A glutamate on a helix of the bacterial glycine cleavage system H protein is the landmark of this site: the starting nanobody reaches it from both CDR1 and CDR3.

Target sequence: MNIPQDLKYTQDHEWVRIEGDEATVGITDFAQGELGDIVYIEVETVGESLDKEAVFGTVEAVKTVSDLFLPLSGEIKVFNEELEDSPELVNDDPYDQGWIIKMKISDLSQIEALLTHEGYQAVIS

Starting nanobody: QLQLVESGGGLVQAGGSMRLSCAASRNIRAFDMGWHRQAPGKQRELVAKITSVGTDYADSVKGRFTISRDNTKNTVYLQMNSLKVEDTAVYYCAAGMGGFIFFYWGQGTQVTVSS

This is the structural model for those sequences.
């Protein structure tokens, strides 16, 4: 199970790469494995500011649909449009090509509450 | 694959209490967990769920039922108090991710409430 040490994580299986007041968000290798083959990703919240833990989109897999929860309060800036044609990038490359959104963080103090690699390992082990 | 096995069902008089248990074959910390029920001739309905953000209950059971989990034992519980005849159903343990979508299911345990 791949859990990069340089990322932060949520209990809802999102990963977060933080670069200053900007963040890139996707779902973990664990989550894509449990969901199975992903066929569609919907994010209609680009341009919106949402609170931490608000639903910002959905992931549709062959066997189920899962909500995507915002890991930090902020504004959703970009959706990865490659996922419209190639949603399987989330399965095949969850931490790189499979990123879902980029966002601007409105409350940097929330970063310390995110799980480290070790904290997330404990959730899924 | 996550296997879920319910126990603790049976016959109870109206006004009584019962505790259901759900044993999981793997660590459940990663999952949203829930209890559903299906009464004869009715559709299966969500009774209670426990997620990373808290618990939620069907209106018909609020104040009477409590969901809890013990991650060290990989077990989920449903405490049912002040039982009514209309609570009679097969109760199913379920697991999923992303809120209300559950994709692992137990086989169910019968709860029968007699007046």

Numbering runs sequentially along each chain, not by an antibody scheme. All structures here, and every gain or loss in binding, are computed predictions that no experiment has checked.

That glutamate is target Glu34, which forms a salt bridge with binder Arg26 and a hydrogen bond with binder Tyr104. CDR1 also lies against the target's C-terminal end, CDR2 sits by the loop holding target Gln11 and Asp12, and CDR3 covers target Leu35 and the strand from Thr64 to Asp67. Each design makes substitutions in the best design so far and is compared with it.

The first design pairs I101M with F103S, and it underperforms the start in silico by a wide margin. In the starting CDR3, Ile101 rests on target Val65, and Phe103 on target Leu35 and Thr64. The variant has no reliable pose. Trading a phenyl ring for a small hydroxyl side chain plausibly costs hydrophobic contact, but the two effects cannot be separated.

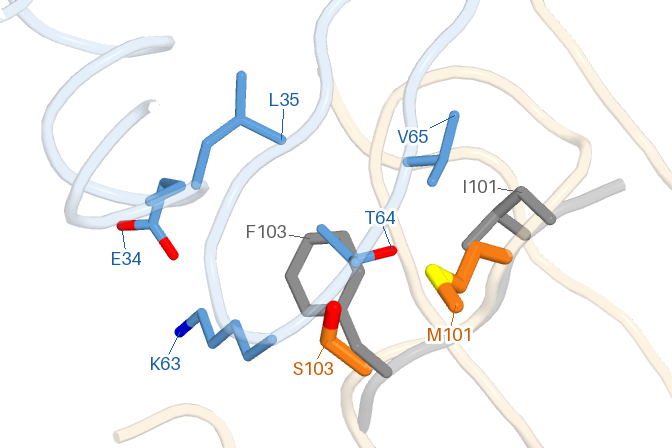
I101M and F103S overlaid on the earlier pose, with old side chains in gray, new ones in orange and target residues, including Leu35, Thr64 and Val65, in blue. Dashes in these pictures mark polar contacts in a single prediction; the description keeps to bonds found in a majority of the models.

M97L with F103G is predicted to destabilize the complex. Met97, in CDR3, lies against target His13, Ala31, Glu34 and Leu35, so both replaced residues help cover Leu35. The new contacts are uncertain. Glycine offers nothing in place of the ring, though leucine's share in the result is unknown.

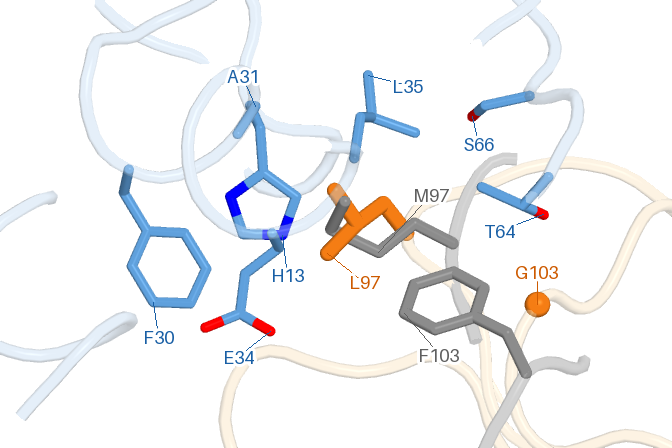
M97L and F103G near target His13, Ala31, Glu34, Leu35 and Thr64.

Combining A30S and I101F gives a design that heavily underperforms in silico. Binder Ala30, in CDR1, nestles against target Phe30 and Ile124 while its backbone hydrogen-bonds to target His13 and Val123. Serine may be too polar there, or phenylalanine too bulky beside target Val65. Without a dependable model of the complex, both remain possible.

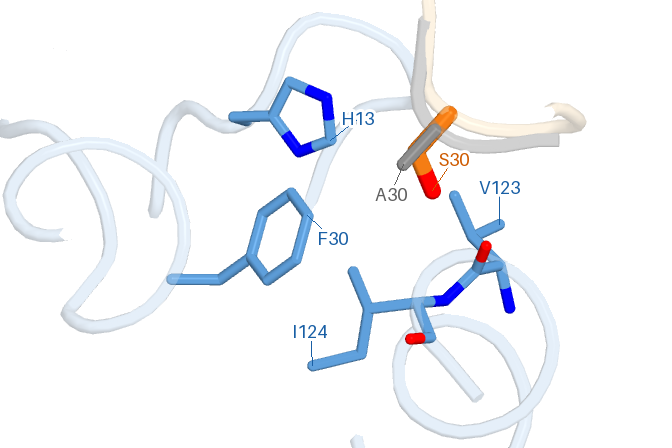
A30S overlaid on the earlier pose, among target His13, Phe30, Val123 and Ile124.

Y104P, on its own, is predicted to destabilize the complex severely. Proline cannot supply the hydrogen bond from binder Tyr104 to target Glu34, and it also constrains the backbone at the end of CDR3. The variant cannot be placed with confidence, so the cause could be the missing bond, a distorted loop or both.

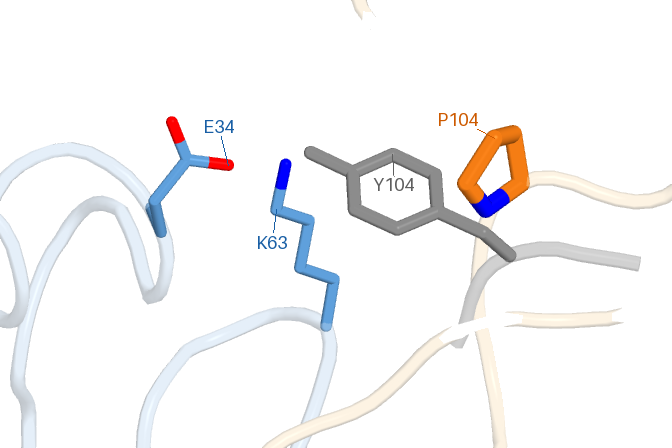
Y104P beside target Glu34 and Lys63.

The design carrying S52K and F103L underperforms in silico. In CDR2, Ser52 touches target Gln11 and hydrogen-bonds to Asp12, whereas lysine forms salt bridges with target Asp12 and Glu53. That looks attractive, but binder Leu103 keeps only target Thr64 and loses Leu35, and binder Arg29 loses its hydrogen bond to the backbone of target Ser125. These losses may outweigh the new charge pairing.

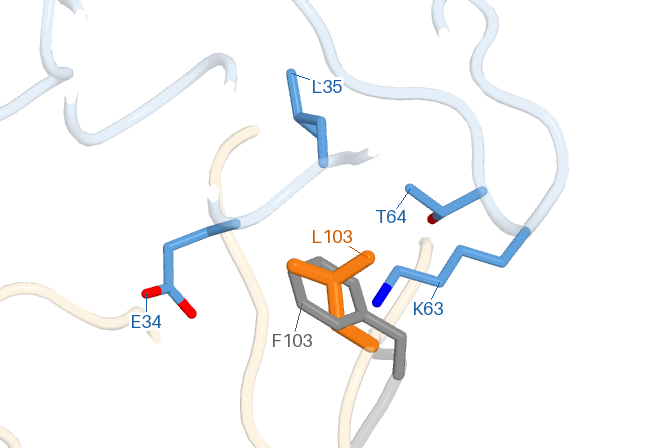
F103L with target Glu34, Leu35, Lys63 and Thr64.

Together, R29S and F103Y are predicted to destabilize the complex greatly. Arg29 in CDR1 hydrogen-bonds to the backbone of target Ala122 and Ser125 and leans on Val123, a reach that serine probably lacks. Tyrosine adds a hydroxyl to a ring that lay against target Leu35. No trustworthy pose emerges to show what either does.

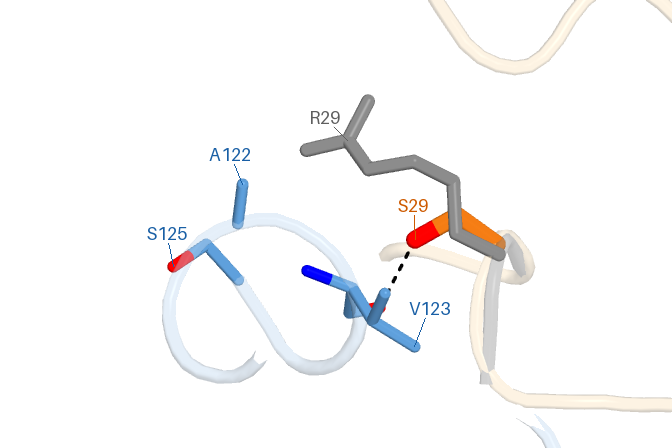
R29S next to target Ala122, Val123 and Ser125.

With F103W alone, the nanobody markedly underperforms in silico. Its placement is unresolved, but a single substitution does show that being aromatic is not enough. The larger indole may not fit where the phenyl ring meets target Leu35 and Thr64.

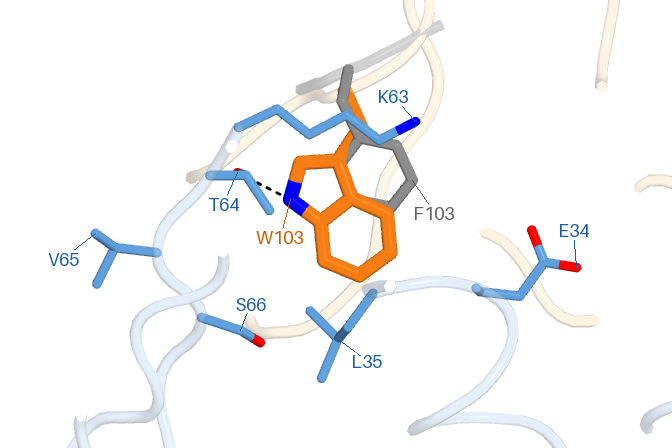
F103W among target Glu34, Leu35 and Lys63 through Ser66.

V53R is predicted to stabilize the complex, and it is carried forward. Val53 in CDR2 only grazes target Glu53, while arginine forms a salt bridge with target Asp12 and lies against Phe69. A long, positive side chain seems well suited to this acidic patch. The close approach of like charges between binder Asp32 and target Asp12 also disappears, although binder Arg29 gives up its bond to target Ser125.

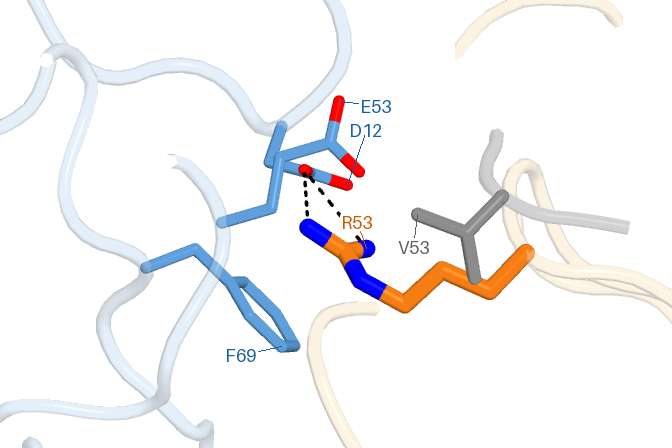
V53R with target Asp12, Glu53 and Phe69.

Adding G98Y yields a design that strongly underperforms the V53R design in silico. Gly98 in CDR3 makes a main-chain hydrogen bond with the backbone of target Asp67. Tyrosine loses it, instead bonding to the backbone of target Asp12 and touching Asp12, Ser66 and Phe69. Binder Phe103 also loses a contact it now has with target Lys63. Glycine probably allows a close approach to the strand that added side-chain contact cannot replace.

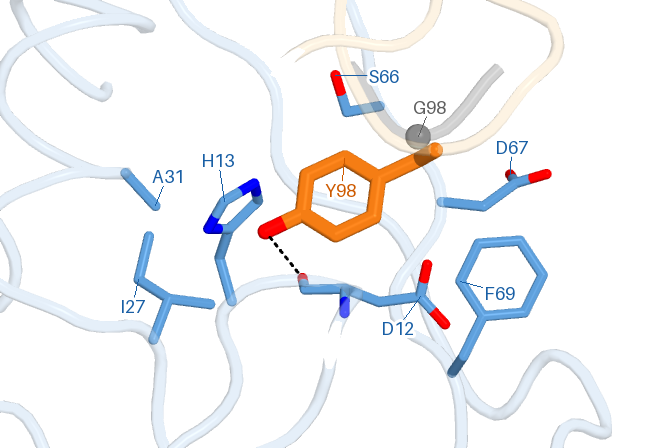
G98Y near target Asp12, Ser66, Asp67 and Phe69.

The S52H design outperforms the best design so far in silico, so His52 joins Arg53 in the binder. Serine at this stage offers only a hydrogen bond to target Asp12. Histidine keeps that bond and also presses against target Gln11 and Asp12, so the gain plausibly comes from covering more of the loop while staying polar.

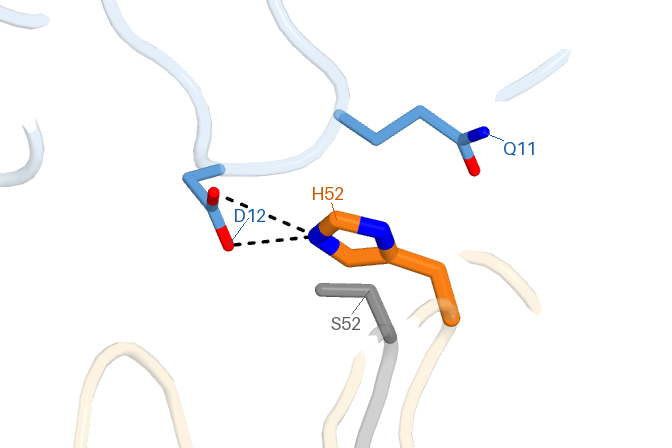
S52H beside target Gln11 and Asp12.

F103H is predicted to destabilize the complex. Histidine retains the contacts with target Lys63 and Thr64 and gains a hydrogen bond to the backbone of Glu34, but it leaves Leu35. The backbone bond between binder Gly98 and target Asp67 goes as well. A new polar interaction appears to be poor compensation for these losses.

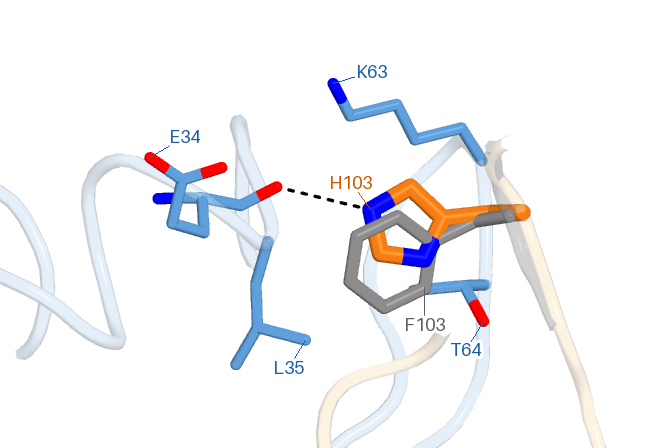
F103H with target Glu34, Leu35, Lys63 and Thr64.

I101L leaves predicted stability essentially unchanged, and isoleucine stays. Binder Ile101 touches target Thr64 and Val65 here, while leucine touches only Val65, and binder Ala30 picks up target Val123. The position seems to tolerate a differently branched aliphatic side chain of the same size.

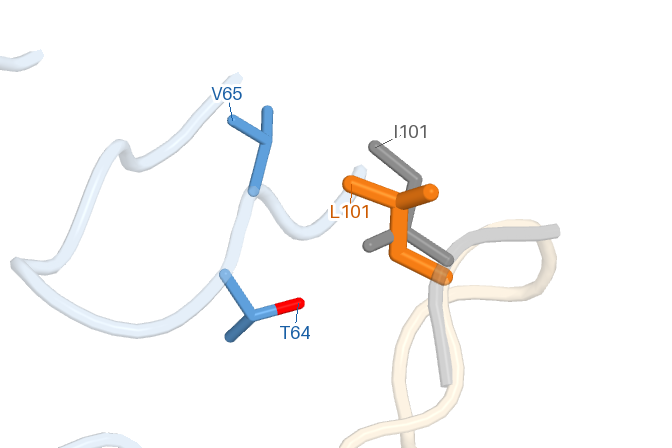
I101L against target Thr64 and Val65.

With R53S, the design underperforms in silico. In the best design so far, binder Arg53 forms salt bridges with target Asp12 and Glu53 and rests on Phe69. Serine hardly reaches target Glu53, and binder Asp32 is again close to target Asp12. This supports the idea that the position benefits from length and positive charge.

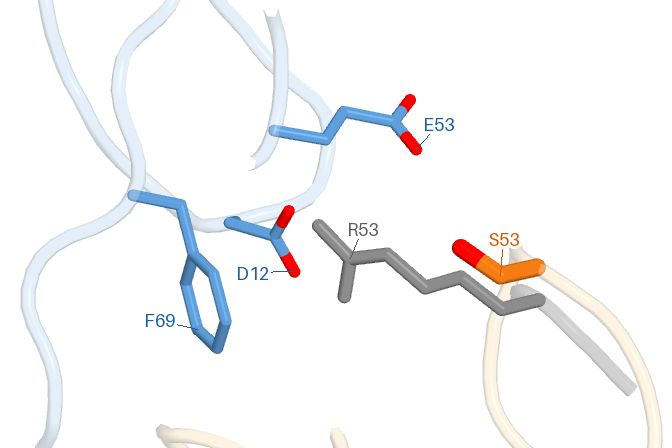
R53S with target Asp12, Glu53 and Phe69.

A30Q is predicted to destabilize the complex sharply. Binder Ala30 holds its methyl group against target Phe30 and Ile124, with its backbone bonded to His13. The variant gives no credible pose, but the likely reading is that a long, polar side chain does not fit this snug, largely hydrophobic spot.

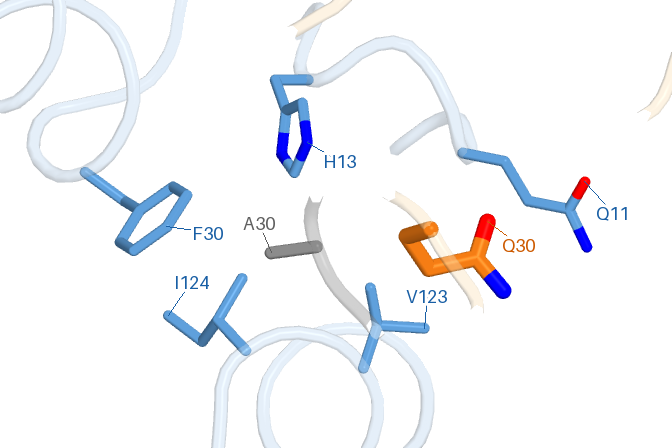
A30Q among target His13, Phe30, Val123 and Ile124.

M97Y plus G98K underperforms by a large margin in silico. Binder Met97 lies on target His13, Glu34 and Leu35, and the backbones of binder residues 97 and 98 bond to target Ser66 and Asp67, respectively. Extra bulk could push the loop off that strand, although the new arrangement is undetermined and neither substitution can be singled out.

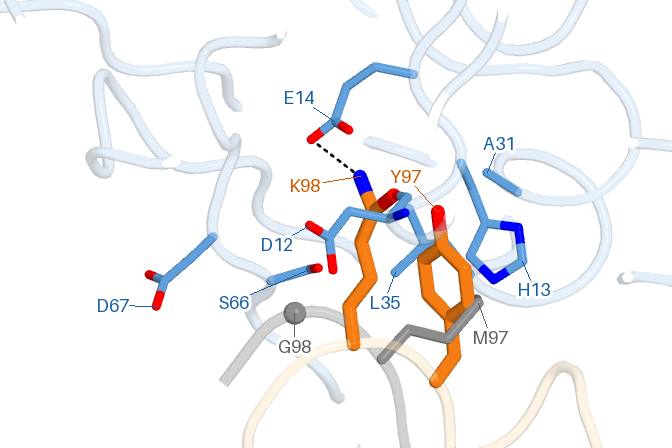
M97Y and G98K near target His13, Leu35, Ser66 and Asp67.

M97L with F100Q is predicted to stabilize the complex, and both are kept. Binder Leu97 preserves the backbone bond to target Ser66 and the contacts with Glu34 and Leu35, touching Ala31 in place of His13. Phe100 in CDR3 has no consistent partner, whereas glutamine lies along target Val65 and Asp67 and hydrogen-bonds to Asp67. That amide is an appealing explanation, but the result belongs to the pair.

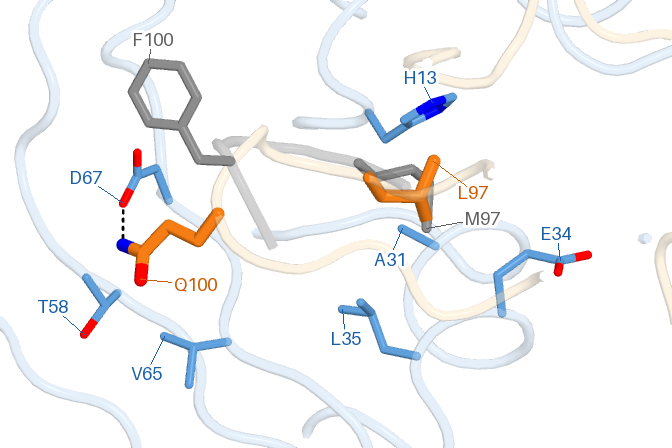
M97L and F100Q with target Ala31, Glu34, Leu35, Val65 and Asp67.

H52S and Q100F restore two starting residues, and the design greatly underperforms the best design so far in silico. Binder Ser52 still bonds to target Asp12 but lacks histidine's packing on that loop. Binder Phe100 loses glutamine's contacts with target Val65 and Asp67, and the backbone bond from binder Gly98 to Asp67 is lost too. His52 and Gln100 thus appear to matter, in unknown proportions.

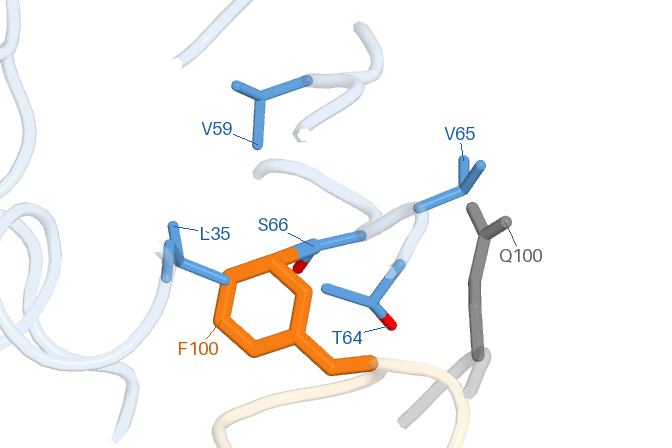
Q100F, with the old binder overlaid on the new pose, near target Thr64, Val65 and Ser66.

The best design overall carries S52H, V53R, M97L and F100Q. It far outperforms the start in silico, and its interface is modelled with confidence.

Final nanobody: QLQLVESGGGLVQAGGSMRLSCAASRNIRAFDMGWHRQAPGKQRELVAKITHRGTDYADSVKGRFTISRDNTKNTVYLQMNSLKVEDTAVYYCAAGLGGQIFFYWGQGTQVTVSS

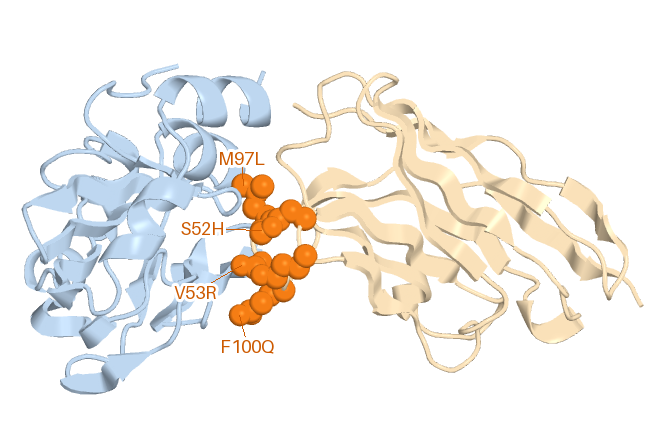
The whole final complex, with the target in pale blue, the binder in pale orange and the side chains that differ from the start as orange spheres.

For this target, the predictions favor a binder that combines closely sized hydrophobic residues with polar partners for the acidic ones. In CDR2, that means His52 against target Gln11 and Asp12, and a long, positive Arg53 reaching target Asp12, Glu53 and Phe69. In CDR3, they favor Leu97 on the target helix together with Gln100 bonding to target Asp67, glycine at 98, isoleucine or leucine at 101, and phenylalanine at 103 over target Leu35 and Thr64. Binder Arg26, Phe31 and Tyr104 surround target Glu34, while binder Asn27, Arg29 and a small Ala30 meet the target's C-terminal end, though positions 26, 27 and 31 are never varied.

The predictions disfavor bulk at binder positions 30 and 98, a short side chain at 53, proline at 104, and a larger or more polar ring at 103. They also argue against adding side-chain contacts at the expense of the backbone pairing between CDR3 and target Asp67.